Swaps in a nanobody modelled against a DUF4440 domain-containing protein

The target was a DUF4440 domain-containing protein from Actinomycetes: MTGKDAMDLVDAERHLHAAQRCGDLDALDALLHPRVVGAGPDGALFTKADDLDTYRSGSLRILRLEEEAVTVRDEGKTGVTDLIATVEAIHDGTETVARLRYTRLWVHQDSRWRVIAATYAPR

The starting nanobody, numbered sequentially like the target, was: QVQLQESGGGLVQAGGSLRLSCAASGRTFEILVMGWFRQAPGKEREFVAAVIVSTGSTYNADSVKGRFTISRDNAKNTVSLQMNSLKPEDTAVYYCAAIALSKNTDEAKVYWGQGTQVTVSS

Co-folded model of the target and the binder:
Amino acid sequence: MTGKDAMDLVDAERHLHAAQRCGDLDALDALLHPRVVGAGPDGALFTKADDLDTYRSGSLRILRLEEEAVTVRDEGKTGVTDLIATVEAIHDGTETVARLRYTRLWVHQDSRWRVIAATYAPR
Amino acid sequence: QVQLQESGGGLVQAGGSLRLSCAASGRTFEILVMGWFRQAPGKEREFVAAVIVSTGSTYNADSVKGRFTISRDNAKNTVSLQMNSLKPEDTAVYYCAAIALSKNTDEAKVYWGQGTQVTVSS
Repeated sequence: MTGKDAMDLVDAERHLHAAQRCGDLDALDALLHPRVVGAGPDGALFTKADDLDTYRSGSLRILRLEEEAVTVRDEGKTGVTDLIATVEAIHDGTETVARLRYTRLWVHQDSRWRVIAATYAPR
Repeated sequence: QVQLQESGGGLVQAGGSLRLSCAASGRTFEILVMGWFRQAPGKEREFVAAVIVSTGSTYNADSVKGRFTISRDNAKNTVSLQMNSLKPEDTAVYYCAAIALSKNTDEAKVYWGQGTQVTVSS
């Protein structure tokens, strides 16, 4: 496999956000490790299937996502992205605007970056 | 295979403090995240706190923010949870967890400890 060996982690983060804004299930599936574990601010855990289901069902629809600060640490086989974003979304029919901190642990496998752990919380 | 061993649980009065510790052992793995979860009787297991090994960044559930502090000993694959200002609702079995990448199979897995009981009396 030779395609995207040079693709950096910043590009992977940007692709993830675009997929979230568009509800692009195929792109989300490609960017999430099958065993990804996520945690929300209240401690509730979510899996890859849980995350994909929020977009598939329409219970979460991202209207706007504006990055304020992005820190990227690429260590070759692993990486961390840490960012502040203002997110406007419809969640279960309710429109919200929130300033959130996202932190994602990524692994580089099979010439691509995939999220293996994630959390988000109000800032 | 990763093995996790918790210690430090017990009985404490409300307002008191406890420190939990968890040691990870095993070979042929790289630990990516270590953390603590808890399960009270009749409730689902919930996230408490975690640390990302590569960055040292920590995260706490809202219910324990400001009261619990997770820390990691870089050299020993050991994580600790300092629990201050304990409340009766913190009563639960506390589980250590780790996300680790197998160097042999390239698979990430979640590993759990056996749990340690924390009981906070009023």

All structures and binding effects here were computed, not measured.

The first mutant was Thr55→Val/Ile99→Val. Thr55, in the binder's CDR2, rested on target Val80, while Ile99 in CDR3 grazed target Ile116 and Ala117. Judged against the parent sequence, the pair diminished predicted binding. No reliable pose emerged, so the cause was unclear.

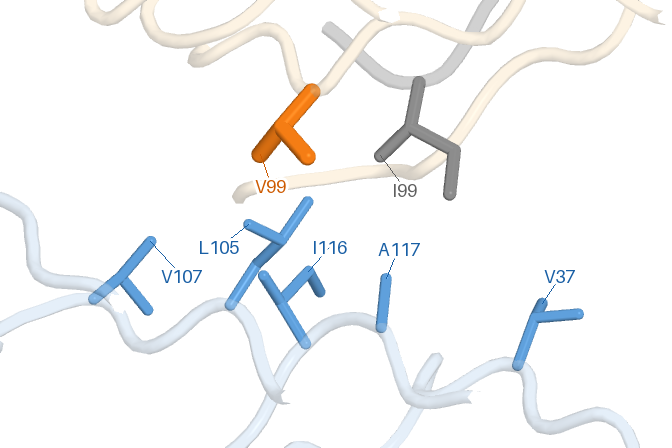
Ile99→Val near target Leu105, Ile116 and Ala117, with the old side chain gray, the new one orange and target residues blue. In every panel, a dashed line is a polar contact in that particular model; the text follows the consensus of the predictions, so the two can differ.

Leu32→Phe/Leu101→Arg replaced a CDR1 leucine lying against target Leu105 and a CDR3 leucine that brushed target Gln109. Modelled engagement of the target waned. The placement was uncertain, and neither swap could be singled out.

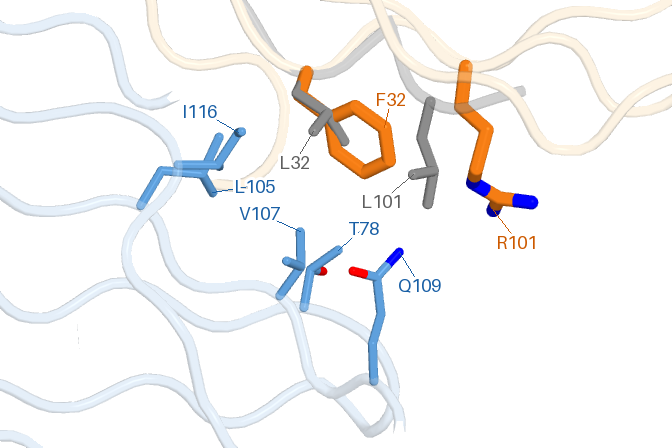
Leu32→Phe/Leu101→Arg on the parent pose, near target Thr78, Leu105 and Gln109.

Thr55→Val/Lys109→Asp changed the threonine on target Val80 and a CDR3 lysine just within reach of target Arg35. The modelled complex appeared far more stable, and this became the parent sequence. Asp109 formed a salt bridge with Arg35, and Val55 lay against target Arg73. Binder Ala108 left target Ile116 and hydrogen-bonded to the target's His33 through backbone, while binder Phe37 and Ile99 gained contact with target Val37 and Leu105, respectively. Turning like-charge repulsion into attraction was the likeliest explanation, though the swaps were never separated.

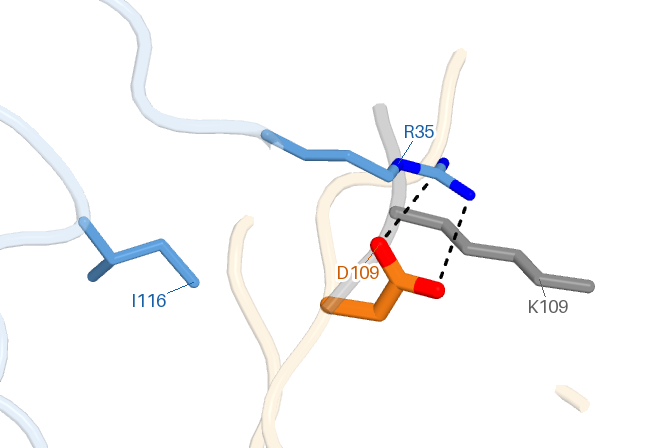
Lys109→Asp beside target Arg35 and Ile116.

Ile99→Trp/Ala108→Leu enlarged two CDR3 residues. Ile99 had touched target Leu105 and Ile116, and Ala108 target His33 and Val107. Introducing the pair decreased predicted affinity. Trp99 reached target Val37 and hydrogen-bonded to the backbone of Ile116, which Leu108 also touched. However, the His33 bond disappeared, and binder Leu101 and Asp106 came off target Lys77. The extra bulk may have unseated the loop.

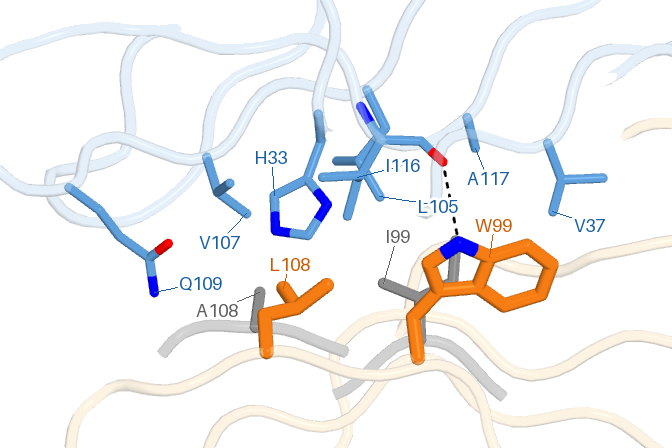
Ile99→Trp/Ala108→Leu among target His33, Val37, Leu105 and Ile116.

In Ser54→Ile/Ala108→Pro, the CDR2 serine had a backbone hydrogen bond with target Arg73, and the alanine had one with target His33. Binding was predicted to weaken relative to the parent sequence. Ile54 met target Val80 but lacked the Arg73 bond. Pro108 nestled among target His33, Val107 and Ile116, with a backbone bond to Arg35. Binder Phe37, Ile99 and Val110 each lost hydrophobic contact, which perhaps outweighed those gains.

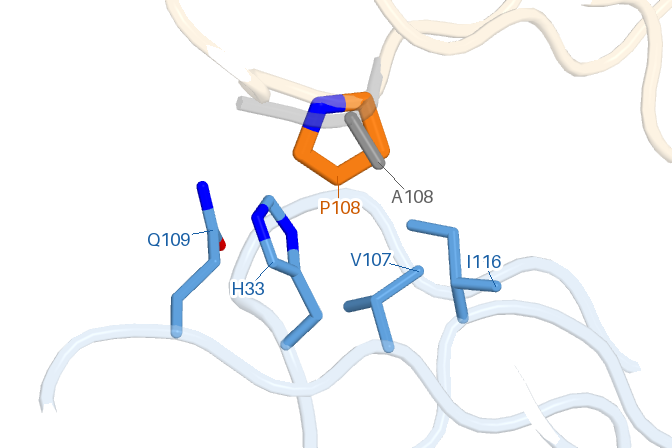
Ala108→Pro beside target His33, Val107 and Ile116.

Glu30→Lys/Ser54→Ile paired a CDR1 residue that had no lasting target contact with the serine bonded to target Arg73. The model suggested that recognition was essentially unaffected, and the parent sequence stayed. Lys30 only skimmed target Thr78. Ile54 kept the Arg73 bond and covered target Glu75, Gly79 and Val80, but the contacts did not explain why this brought no net gain.

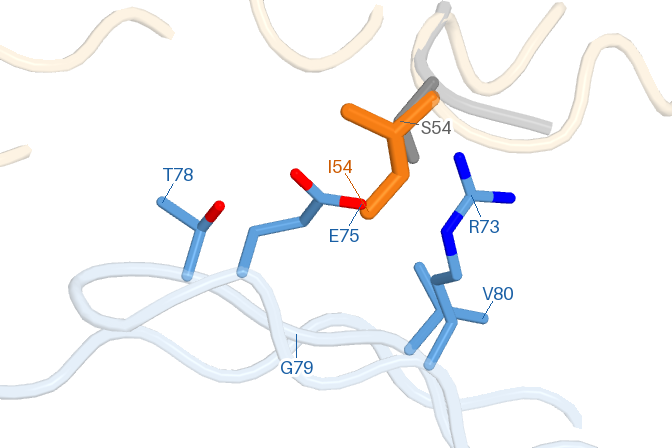
Ser54→Ile beside target Arg73, Glu75, Gly79 and Val80.

Asp106→Asn/Ala108→Ile altered a CDR3 aspartate salt-bridged to target Lys77 and the alanine at target His33 and Val107. Against the parent sequence, predicted binding was greatly diminished. The pose shifted, leaving Asn106 with a backbone bond to target Gln109 and Ile108 against Val107. Neutral asparagine cannot make the salt bridge, and a branched residue at 108 may have fitted poorly.

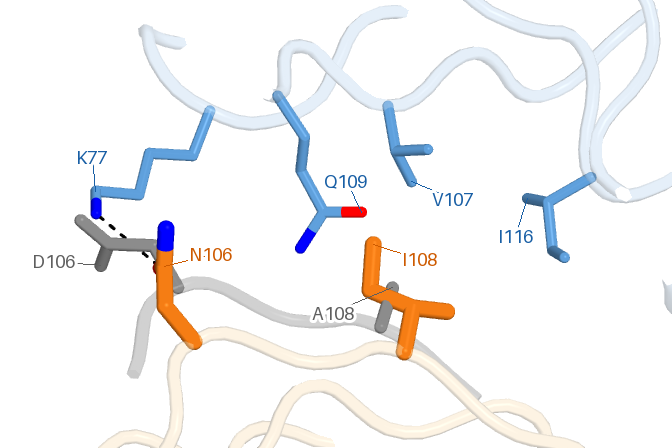
Asp106→Asn/Ala108→Ile near target Lys77, Val107 and Gln109.

Val33→Leu/Ala108→Pro lengthened a CDR1 residue resting on target Leu105 and again replaced the alanine at target His33 and Val107. Predicted engagement intensified, and the mutant became the parent sequence. Leu33 stayed on Leu105, while Pro108 contacted target His33, Val107, Gln109 and Ile116. Binder Glu107 gained a salt bridge to target Arg35 and a hydrogen bond to Gln109, and Val55 reached target Val80, although Val110 lost its packing. Proline may have braced the loop with its acids facing Arg35. Since it had lost ground alongside Ile54, its benefit, if any, depended on context.

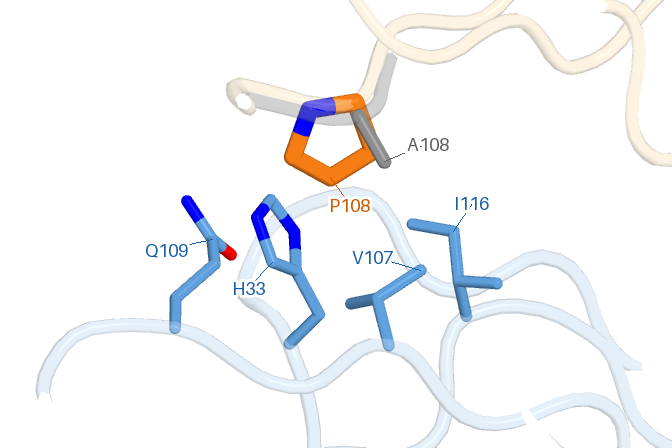
Ala108→Pro against target His33, Val107, Gln109 and Ile116.

Leu32→Tyr/Asp109→Arg changed the leucine on target Thr78 and Leu105 and the aspartate paired with target Arg35. The modelled complex appeared much less stable and had no dependable pose. Arginine facing arginine would be expected to repel, and the aromatic ring may also have suited position 32 poorly.

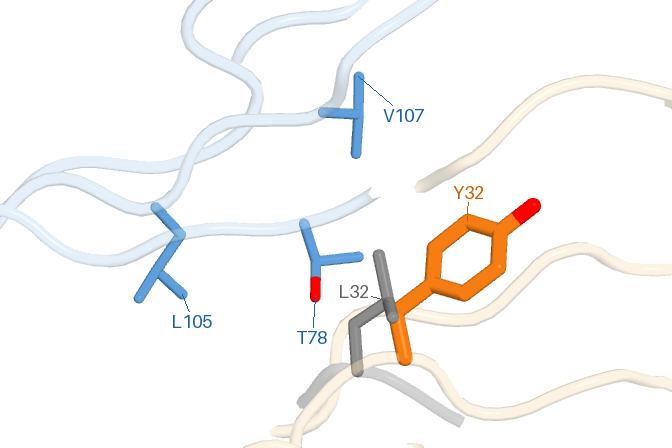
Leu32→Tyr near target Thr78, Leu105 and Val107.

Tyr59→Ser/Asp109→Leu removed a CDR2 ring lying on target Thr103, along with the same partner of Arg35. The swaps sharply decreased predicted affinity. In a shifted pose, Ser59 made only glancing contacts around Thr103 and Leu109 held nothing steadily. Binder Thr58 gained a backbone bond to target Arg101, apparently too little to replace the ring's packing and the salt bridge.

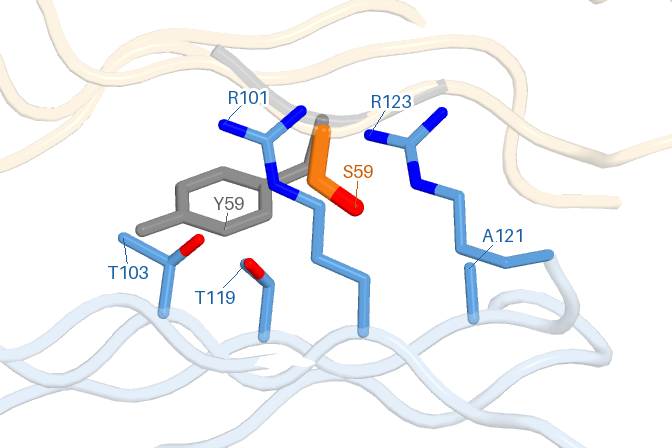
Tyr59→Ser, with the parent overlaid on the new pose, near target Arg101, Thr103 and Thr119.

Glu107→Asn/Pro108→Ser changed neighbors in CDR3. The glutamate had bonded to target His33, Arg35 and Gln109, and the proline had sat against target His33, Val107, Gln109 and Ile116. The prediction was much weaker binding than for the parent sequence. Neither new residue kept a stable contact, and binder Leu33 and Ile52 lost their packing too. Removing charge and rigidity together probably released the loop.

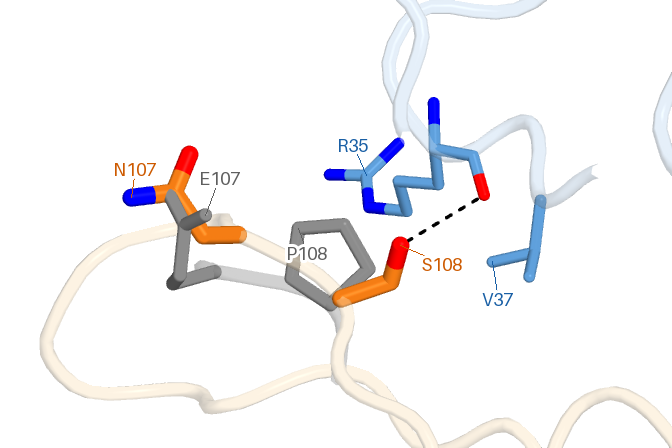
Glu107→Asn/Pro108→Ser, with the parent overlaid on the new pose, near target Arg35 and Val37.

Ser54→Ile/Val110→Thr involved the serine, now against target Glu75, and a CDR3 valine that grazed target Arg35 and Val37. The model suggested enhanced recognition, and this became the parent sequence. Ile54 made the backbone bond with target Arg73 and covered Glu75, Gly79 and Val80, while binder Ile52 eased off Val80. Thr110 hardly touched Val37. The same Ile54 contacts had accompanied no gain earlier, so the polar threonine or the remodelled CDR3 may have mattered as well.

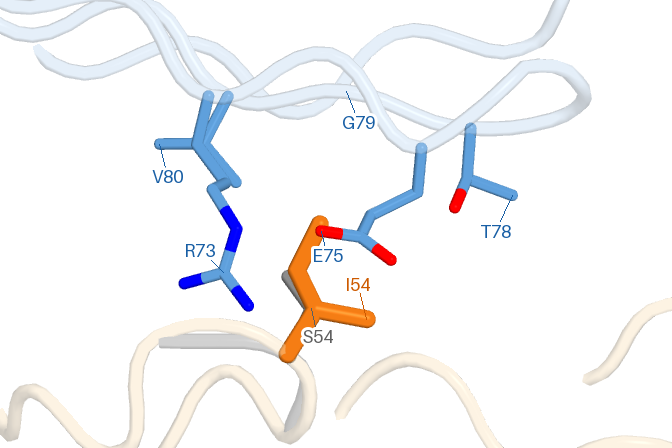
Ser54→Ile against target Arg73, Glu75, Gly79 and Val80.

Asp106→Phe/Pro108→Glu replaced the aspartate bonded to target Lys77 and Gln109 and the proline seated among target His33, Val107 and Ile116. Judged against the parent sequence, predicted binding fell steeply. No trustworthy pose remained. Plausibly, losing the Lys77 salt bridge compounded the cost of putting a charge against a largely nonpolar patch.

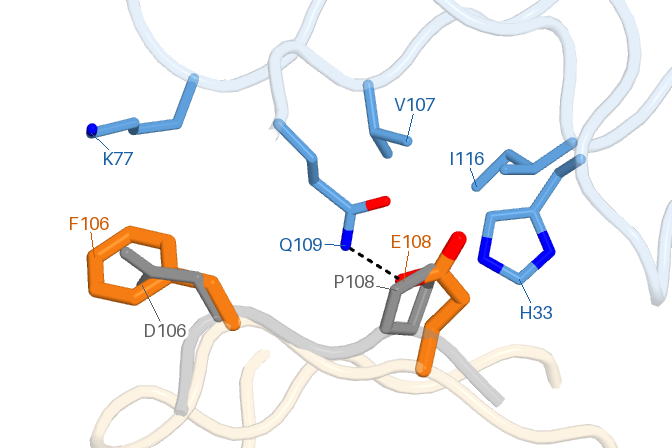
Asp106→Phe/Pro108→Glu near target His33, Lys77, Val107 and Ile116.

Leu32→Arg/Glu107→Asp changed the leucine on target Thr78 and Leu105 and the glutamate linking target His33, Arg35 and Gln109. Modelled engagement waned markedly, and the binder could not be placed with confidence. Aspartate kept the charge but may have lacked the reach, while arginine, like the aromatics tried at 32, may have been too large there.

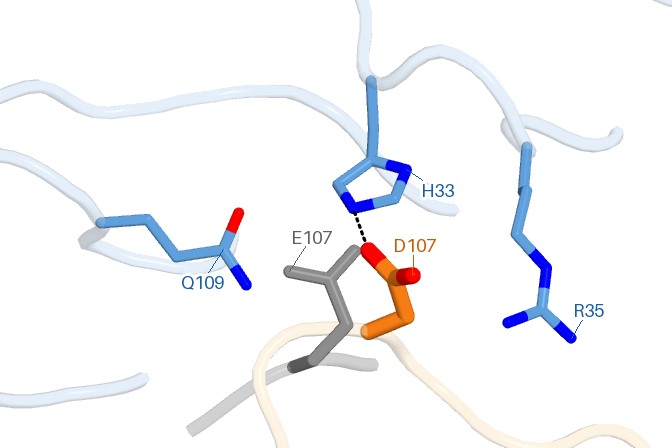
Glu107→Asp near target His33, Arg35 and Gln109.

Ile99→Val/Glu107→Pro shortened the isoleucine on target Ile116 and removed that same glutamate. The predicted complex appeared far less stable, with no settled pose. Proline offers neither charge nor side-chain hydrogen bonds, a likely cause, although Val99 had also featured in an earlier loss.

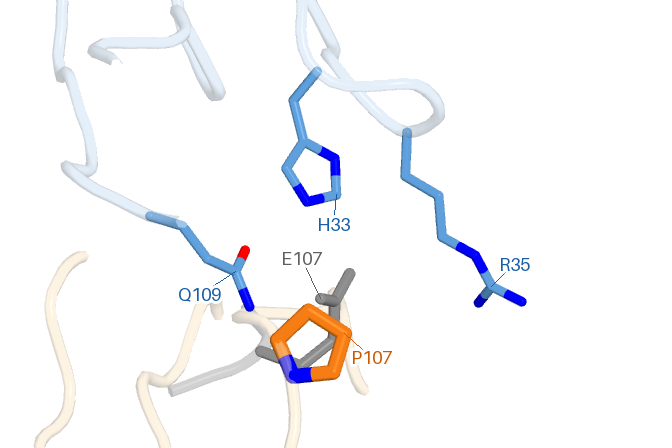
Ile99→Val's partner swap, Glu107→Pro, near target His33, Arg35 and Gln109.

Ile52→Phe/Asp109→Trp put aromatics in place of a CDR2 residue lightly touching target Val80, Thr103 and Leu105 and the aspartate on target Arg35. Introducing them greatly decreased predicted affinity. The pose was unresolved, but the result fitted the poor showing of every mutant that gave up Asp109.

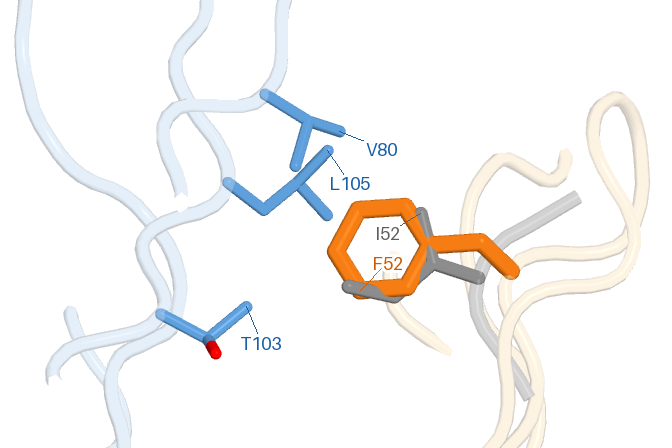
Ile52→Phe on the parent pose, near target Val80, Thr103 and Leu105.

Pro108→Gln/Thr110→Phe replaced the proline at target His33, Val107 and Ile116 and the threonine skimming target Val37. Binding was predicted to be much weaker than for the parent sequence. The binder shifted, with Phe110 reaching target Leu45 and Gln108 only brushing target Arg35 and Val36. Binder Asp106 came off target Lys77, and Glu107 lost its bonds to Arg35 and Gln109. One new hydrophobic contact seemingly could not pay for that network.

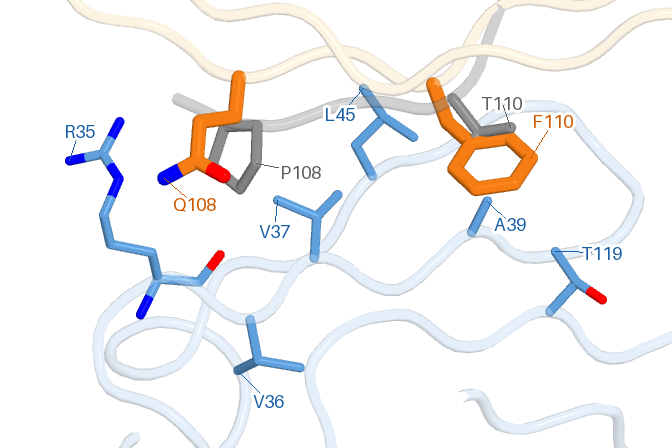
Pro108→Gln/Thr110→Phe, with the parent overlaid on the new pose, near target Arg35, Val37 and Leu45.

The best design carried Val33→Leu/Ser54→Ile/Thr55→Val/Ala108→Pro/Lys109→Asp/Val110→Thr. It had a confidently modelled interface and was predicted to bind far better than the start: QVQLQESGGGLVQAGGSLRLSCAASGRTFEILLMGWFRQAPGKEREFVAAVIVIVGSTYNADSVKGRFTISRDNAKNTVSLQMNSLKPEDTAVYYCAAIALSKNTDEPDTYWGQGTQVTVSS

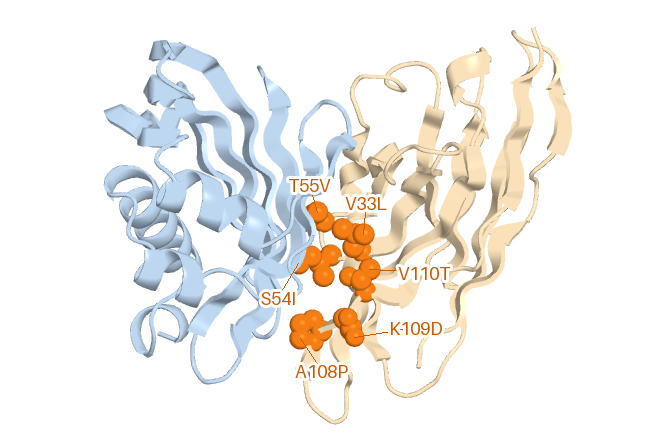
The final complex, with the target pale blue, the binder pale orange and side chains differing from the start as orange spheres.

The predictions favored an acidic CDR3, with Asp106 facing target Lys77, Glu107 and Asp109 sharing target Arg35, and a compact Pro108 against target His33, Val107 and Ile116. Elsewhere they favored aliphatic side chains: Leu32 and Leu33 on target Leu105, Ile54 and Val55 around target Val80, and Ile99 on Ile116. Binder Tyr59 covered target Thr103. Framework Phe37, Phe47 and Asp62, never varied, held the target's stretch from Ala39 to Leu45. Because swaps came in pairs, individual preferences remained inferences, but the predictions argued against losing any of those CDR3 acids, placing a positive charge at 109, enlarging 32 or 108, resizing 99, or shrinking Tyr59.